Scientist: The target is a WYL domain-containing protein from Hymenobacteraceae: MEKDLPLLDAVQEAVAHRKSVRVQYVTDIHEYLTVTAFIKDLHEEETGLVLELATGEQLRFDQLVRVGNVNSSNYDARDFTCDC

The starting antibody Fv, numbered sequentially along each chain, is: VH: QVQLVESGGGVVRPGRSLRLSCAASGFTFSNYIMNWVRQAPGKGLEWVAYILSFTDEKYYRDSVKGRFTISRDDSKNTLYLQMNSLRTEDTAVYYCARENTGGGSSSNDLIGLDVWGLGTTVTVSS VL: DIVMTQSPLSLSVTPGEPASISCRSSQSLVNEDGYTFLDWYLQKPGHSPQLLIYLASKRASGVPDRFSGSGSGTEYTLKISRVEAEDVGVYYCMQGLQPPLTFGQGTKLEIK

Predicted structure:
């Protein structure tokens, strides 16, 4: 799979260093959400790479818009920043 | 059966090089962070390095930085440790260890170094 | 680097009696989400280390319930409620919060 390497590095660093990170993602119904948590795990499933957050959420890597300060190559993260 | 088997240890003089290998079986190797941990004769455990899954990011203890290189070949399910400029202080049993972050598990638990190899012995003496 | 200090370094126990091992860290092992990255490992004579306790208090698969871990912040305890002959070996605490990962000095458990 051709991968967004900068975004993948950001995810794996968060897993390895046990630090909470801001995660912005899009849901299957095109809702844009933000959560802050450390990423407990990244693993490959049949559908691709999957993240598991400390909050209990599982996200597909392809749902990600931004992790920390690193934007997905497929999205303009300036449109998805939340001030909450 | 989940298994890690180290090889490549031996007796060498200071300043020489060795390459350790760790063959993994029974699990999806590419999903796991992999570690090297060593134990000098009669001493405690000492972490050496780890390498992330899915990327080529690596972390080392200060005393081996610049001399040792950790690497992985996910197509061969093998972890490596290239040890250059060996010193007598590097004499130890070297273990590879799997770091379990709960991947693919319903438990959501961060389980630590849950699988260890049998170790391979490196002796550096003049 | 986070320094891990164990006490005692050696322990002799009559079979059936309890044992307790302490581990102190030079800084908190609790991350921003409340997880405590403290593991306990046992190395039996002639064997590789094995994981006993992770996240300060959770038992690894196959570990008997006579083993329990407790603590938070910088002070941690491993307890064995009734020591058995198979528990002989060296016990290590380890912090997994940040690299370099660091172990305590080890506590050797022997049977009287």
């Amino acid at each position: 799979m051709e991968k967004d390497l900068p975004l993948l590095d950001a995810v794996q660093e968060a897993v390895a260093h046990r630090k909470s990170v801001r995660v912005q993602y899009v849901t299957d119904i095109h809702e844009y959400l933000t959560v802050t948590a450390f990423i407990k795990d990244l693993h490959e499933e049949e559908t691709g790479l999957v993240l598991e957050l400390a909050t209990g959420e599982q996200l597909r890597f392809d749902q990600l818009v931004r992790v920390g300060n690193v934007n997905s190559s497929n999205y303009d993260a300036r449109d998805f920043t939340c001030d909450c | 059966q989940v298994q890690l088997v180290e090889s490549g240890g031996g007796v060498v003089r200071p300043g020489r090089s060795l390459r350790l290998s760790c063959a993994a079986s029974g699990f999806t190797f590419s999903n796991y962070i992999m570690n090297w941990v060593r134990q000098a004769p009669g001493k405690g455990l000492e972490w050496v390095a780890y390498i992330l899954s899915f990327t080529d990011e690596k972390y080392y203890r200060d005393s081996v930085k610049g001399r040792f290189t950790i690497s992985r070949d996910d197509s061969k399910n093998t972890l490596y440790l290239q040890m250059n400029s060996l010193r007598t202080e590097d004499t130890a049993v070297y273990y590879c260890a799997r770091e379990n972050t709960g991947g693919g598990s319903s438990s959501n638990d961060l389980i630590g170094l849950d699988v260890w190899g049998l170790g391979t012995t490196v002796t550096v003496s003049s | 680097d986070i320094v891990m200090t164990q006490s005692p370094l050696s322990l002799s126990v009559t079979p059936g009696e309890p044992a307790s091992i302490s581990c102190r860290s030079s800084q908190s092992l609790v991350n921003e989400d409340g997880y405590t990255f403290l593991d306990w490992y046992l190395q039996k004579p002639g064997h590789s280390p094995q994981l006993l306790i992770y996240l300060a208090s959770k038992r690894a698969s196959g570990v008997p319930d006579r083993f329990s871990g407790s603590g938070s912040g910088t002070e941690y305890t491993l307890k064995i409620s009734r020591v058995e002959a198979e528990d002989v070996g060296v016990y290590y605490c380890m912090q997994g919060l940040q690299p370099p990962l660091t172990f305590g000095q080890g506590t050797k458990l022997e049977i009287k």

Colleague: Every structure and effect on binding here is computed, not measured.

Scientist: What happens with heavy p.Ser53Thr and p.Gly104His?

Colleague: The variant ranks lower than the start. In CDR-H2, the heavy Ser53 backbone hydrogen-bonds to target Gln12, while heavy Gly104 in CDR-H3 grazes target His43. Both mutations add bulk, but the variant has no reliable pose to show whether that matters.

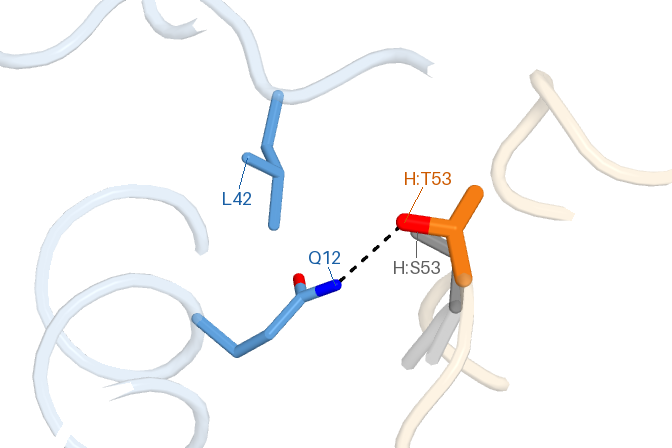
Heavy p.Ser53Thr near target Gln12 and Leu42, with the old side chain gray, the new orange and the target blue. Only one of the repeated predictions is pictured each time, with dashes for its possible hydrogen bonds; the text follows the consensus of the predictions, so the two can differ.

Scientist: And heavy p.Thr101Tyr with light p.Tyr35Val?

Colleague: That pair is predicted to be damaging. Heavy Thr101 hydrogen-bonds to target Asp41, and light Tyr35 in CDR-L1 rests against target Phe38. The new arrangement is uncertain; tyrosine may be too large for the former contact, or valine too short for the latter.

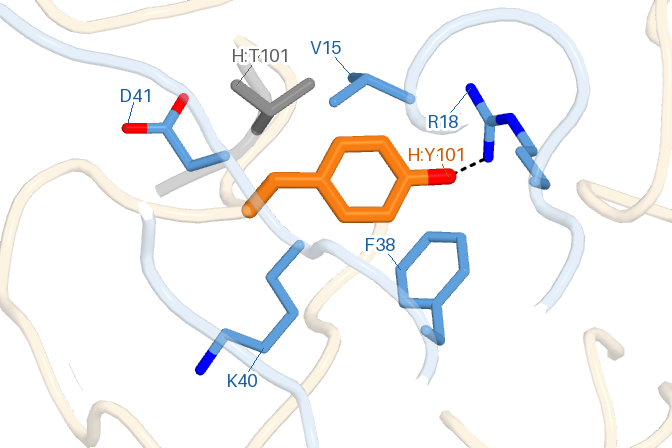
Heavy p.Thr101Tyr among target Arg18, Phe38, Lys40 and Asp41.

Scientist: What about heavy p.Phe54Tyr and p.Glu99Ser?

Colleague: A weaker binder is expected. Heavy Phe54 nestles among target Leu8, Leu42, His43, Glu44 and Leu49, and heavy Glu99 forms a salt bridge with target Arg18. Burying a hydroxyl among leucines or leaving the arginine unpaired could be costly, though no dependable structure confirms either.

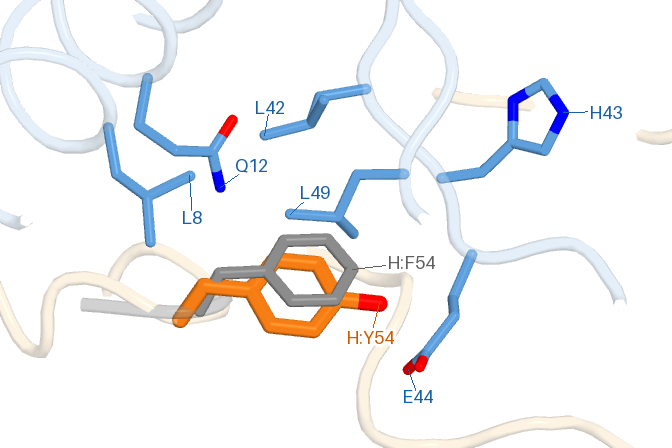
Heavy p.Phe54Tyr overlaid on the earlier pose, near target Leu8, Leu42 and Leu49.

Scientist: How do light p.Glu32Thr and p.Phe37Ser fare?

Colleague: They rank lower. Light Glu32 hydrogen-bonds to target Ser20, and light Phe37 lies against target Arg18 and Phe38. Shorter side chains might not reach these partners, but the variant cannot be placed reliably.

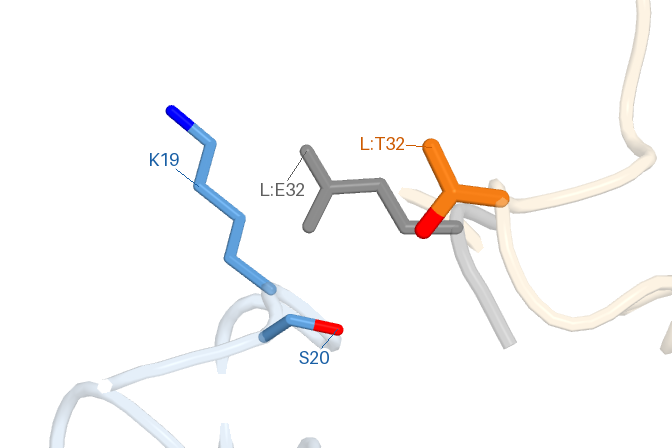
Light p.Glu32Thr overlaid on the earlier pose, beside target Lys19 and Ser20.

Scientist: And heavy p.Asn108Asp with p.Asp109Asn?

Colleague: The swap is predicted to destabilize the complex. Heavy Asn108 hydrogen-bonds through its backbone to target Lys40, which heavy Asp109 only brushes. The negative charge shifts along CDR-H3, but with the new pose uncertain, the contacts offer no explanation.

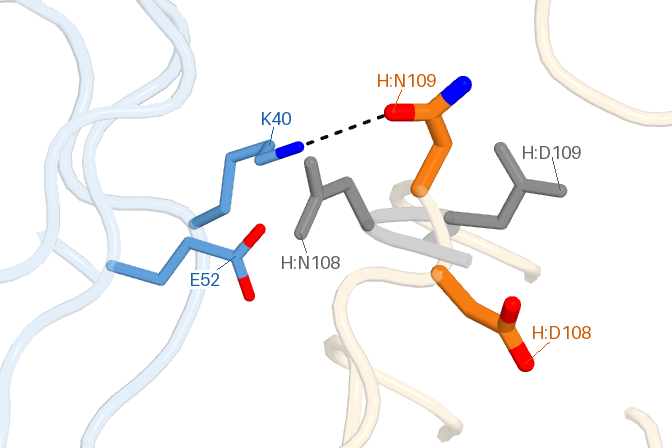
Heavy p.Asn108Asp and p.Asp109Asn near target Lys40 and Glu52.

Scientist: What of heavy p.Leu110Tyr with light p.Phe37Tyr?

Colleague: This variant ranks lower, so the start remains the working design. Both original residues lean on target Phe38. No trustworthy pose emerges, though larger, more polar side chains may fit poorly around that ring.

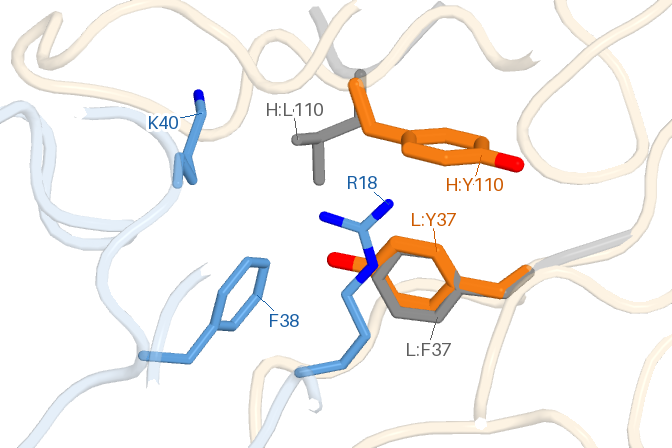
Light p.Phe37Tyr and heavy p.Leu110Tyr overlaid on the earlier pose, with target Arg18, Phe38 and Lys40.

Scientist: How about heavy p.Glu99Leu with light p.Gly96Asp?

Colleague: They are predicted to be advantageous, and both enter the working design. Heavy Leu99 gives up the salt bridge to target Arg18 and only skims it. In CDR-L3, where glycine hardly met that arginine, light Asp96 now supplies a salt bridge and a backbone hydrogen bond. The charge may be better placed there, although neither mutation is assessed alone.

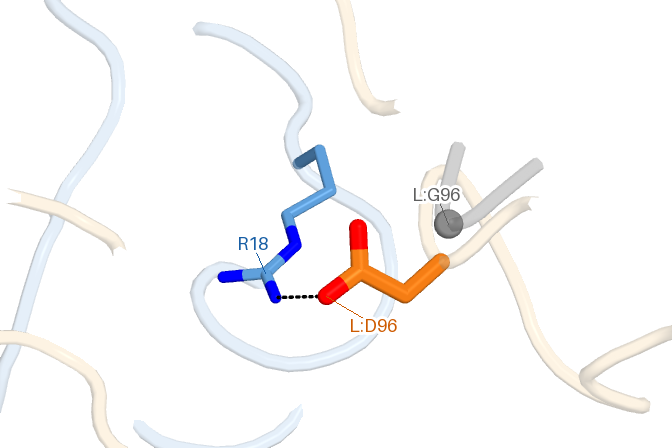
Light p.Gly96Asp beside target Arg18.

Scientist: And heavy p.Leu52Met with p.Glu57Leu?

Colleague: The variant ranks far higher and becomes the working design. Heavy Met52 keeps leucine's contacts with target Gln12 and Ala16 and also reaches Val15. Heavy Glu57 sits near the negative target Asp9 and Glu13; its replacement loses a hydrogen bond to the Glu13 backbone but lies against both acids and Gln12. Heavy Ser53 and Thr55 also gain contacts with target Gln12. Less repulsion and a closer fit along this helix plausibly contribute together.

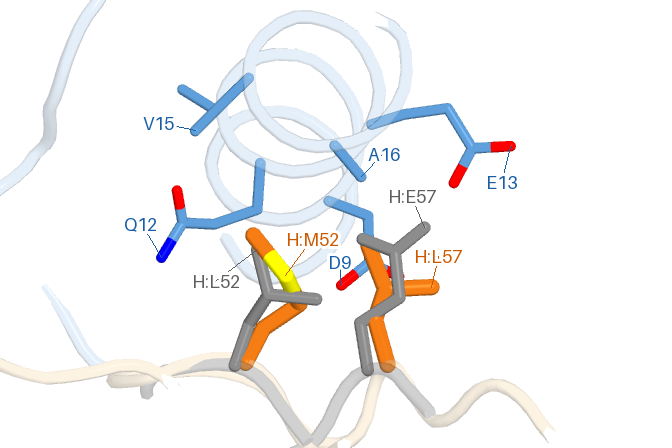
Heavy p.Glu57Leu and p.Leu52Met against target Asp9, Gln12, Glu13, Val15 and Ala16.

Scientist: What do heavy p.Met52Glu and p.Leu110Asp do?

Colleague: They are expected to give a much weaker binder than the new working design. Acids replace hydrophobic residues covering target Val15 and Ala16 at one site and Phe38 at the other. The pose is unresolved, but burying charge is a likely penalty.

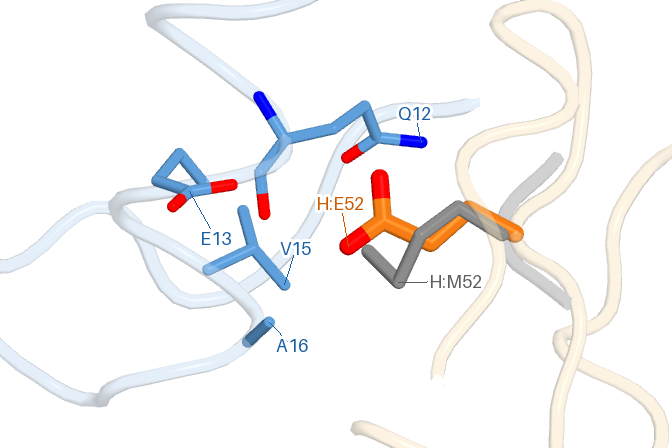
Heavy p.Met52Glu overlaid on the earlier pose, near target Gln12, Glu13, Val15 and Ala16.

Scientist: And heavy p.Asn31Asp with light p.Phe37Ile?

Colleague: That is predicted to be severely damaging. In CDR-H1, heavy Asn31 touches target His43 and hydrogen-bonds to the Glu44 backbone. Aspartate lacks the amide's hydrogen-bond donor, and isoleucine lacks the flat ring that meets target Arg18 and Phe38. Without a credible pose, either explanation stays tentative.

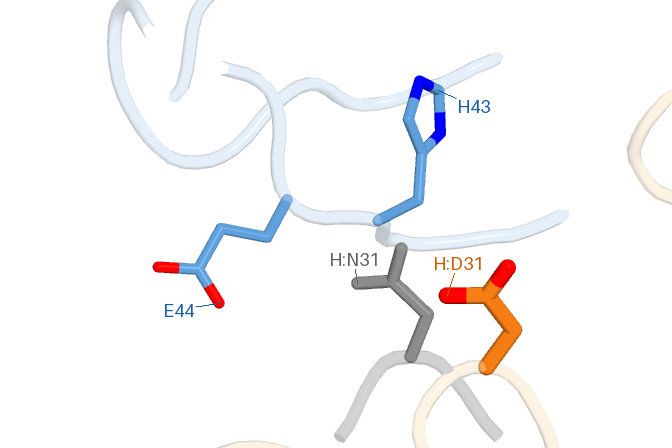
Heavy p.Asn31Asp beside target His43 and Glu44.

Scientist: What about heavy p.Asn31Pro and p.Gly104Glu?

Colleague: The pair ranks lower. Heavy Pro31 loses the contacts with target His43 and Glu44 and merely grazes Leu42, while heavy Glu104 finds no consistent partner. The missing hydrogen bond may matter.

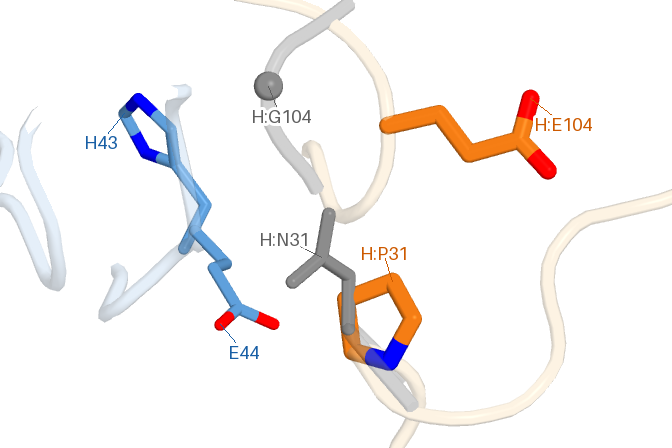
Heavy p.Asn31Pro and p.Gly104Glu with target His43 and Glu44.

Scientist: How do heavy p.Met52Phe and p.Leu110Thr compare?

Colleague: They are predicted to destabilize the complex. Heavy Phe52 touches the same helix residues as methionine, though neighboring contacts rearrange. Heavy Thr110 loses leucine's hold on target Phe38 and Lys40, and new CDR-H3 contacts with target His43 and Glu52 apparently fail to compensate.

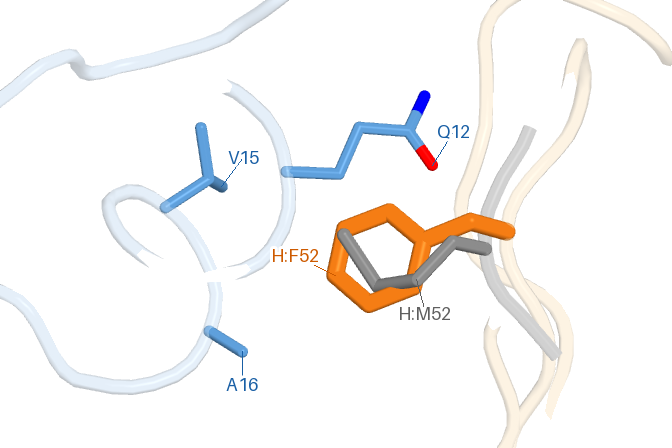
Heavy p.Met52Phe against target Gln12, Val15 and Ala16.

Scientist: And heavy p.Met52Val with p.Thr101Arg?

Colleague: This is expected to be a weaker binder. The shorter heavy Val52 reaches only target Gln12. Heavy Arg101 trades the hydrogen bond to target Asp41 for a place against target Arg18, where the positive charges probably repel.

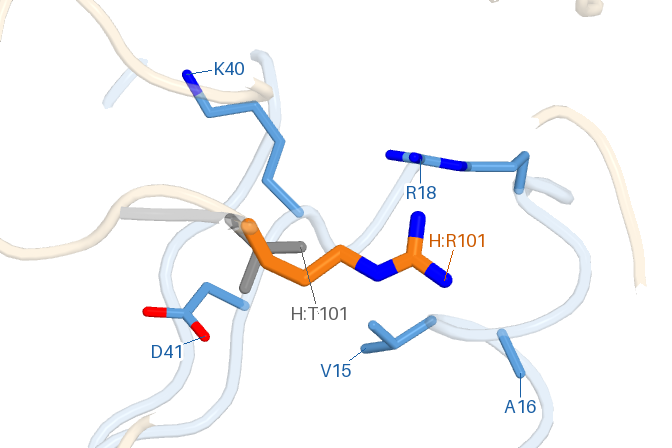
Heavy p.Thr101Arg among target Arg18, Lys40 and Asp41.

Scientist: What follows from light p.Glu32His and p.Phe37Tyr?

Colleague: The variant ranks lower. Light His32 touches target Phe38 instead of bonding to the Ser20 backbone. Light Tyr37 keeps target Arg18 but loses Phe38, which also parts from heavy Leu110 and light Tyr35. This suggests the cluster around that ring is easily disturbed.

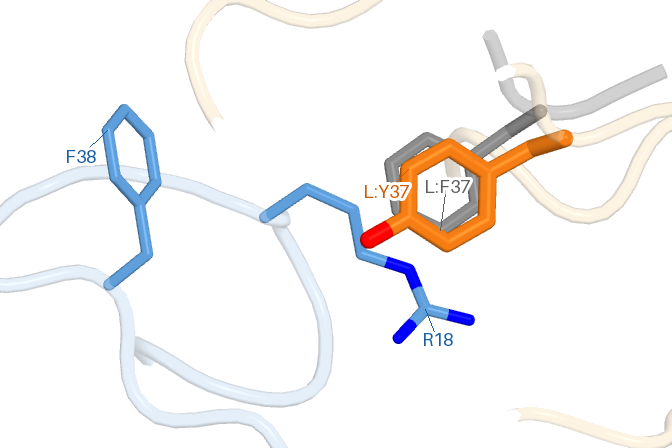
Light p.Phe37Tyr near target Arg18 and Phe38.

Scientist: And heavy p.Asn31Tyr with light p.Asp96His?

Colleague: Together they are predicted to be damaging. Heavy Tyr31 still meets target His43 but drops the bond to the Glu44 backbone. Light His96 hydrogen-bonds to target Arg18 without a salt bridge, perhaps a poor substitute for charge pairing.

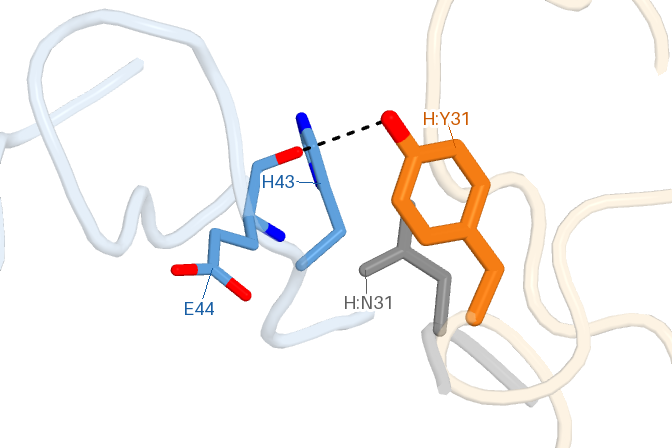
Heavy p.Asn31Tyr beside target His43 and Glu44.

Scientist: What about light p.Asp33Phe and p.Phe37Ser?

Colleague: They rank far lower. Light Asp33 hydrogen-bonds to target Ser20 and, like light Phe37, touches target Phe38. The variant's placement is unclear, but phenylalanine cannot make that side-chain bond, and serine probably leaves the target ring less covered.

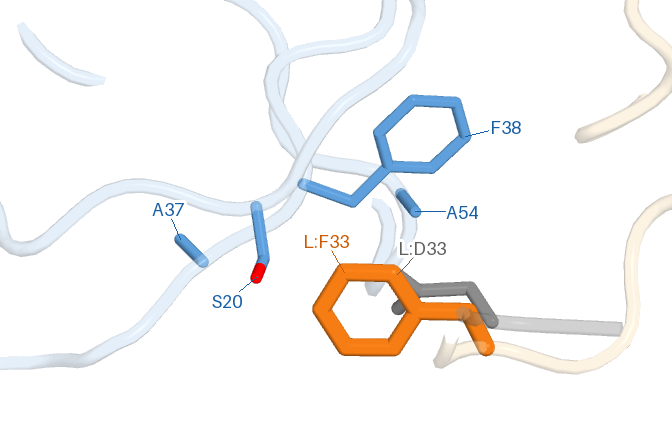
Light p.Asp33Phe among target Ser20, Phe38 and Ala54.

Scientist: Which design ranks highest overall?

Colleague: The one carrying heavy p.Leu52Met, p.Glu57Leu and p.Glu99Leu with light p.Gly96Asp, which is expected to be a far stronger binder than the start: VH: QVQLVESGGGVVRPGRSLRLSCAASGFTFSNYIMNWVRQAPGKGLEWVAYIMSFTDLKYYRDSVKGRFTISRDDSKNTLYLQMNSLRTEDTAVYYCARLNTGGGSSSNDLIGLDVWGLGTTVTVSS VL: DIVMTQSPLSLSVTPGEPASISCRSSQSLVNEDGYTFLDWYLQKPGHSPQLLIYLASKRASGVPDRFSGSGSGTEYTLKISRVEAEDVGVYYCMQDLQPPLTFGQGTKLEIK

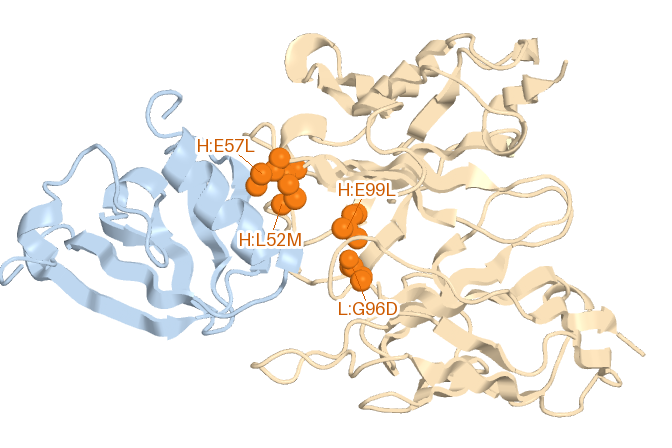
The final complex, with the target pale blue, the binder pale orange and the mutated side chains as orange spheres.

Scientist: So what does this target want from a binder?

Colleague: Mutations come in pairs here, so individual preferences are inferences. Along the target helix, the predictions favor flexible, hydrophobic heavy Met52 and uncharged heavy Leu57. At target Arg18 they favor an acid at light 96, combined with heavy Leu99. Around target Phe38 they favor the nonpolar surfaces of heavy Leu110, light Tyr35 and light Phe37, while heavy Phe54 stays against target Leu42 and Leu49.

They also favor keeping the hydrogen bonds of polar heavy Asn31, Thr101 and Asn108 and light Glu32 and Asp33. They argue against acids facing the helix, positive charge beside target Arg18, and shrinking or adding polarity to the hydrophobic side chains around target Phe38.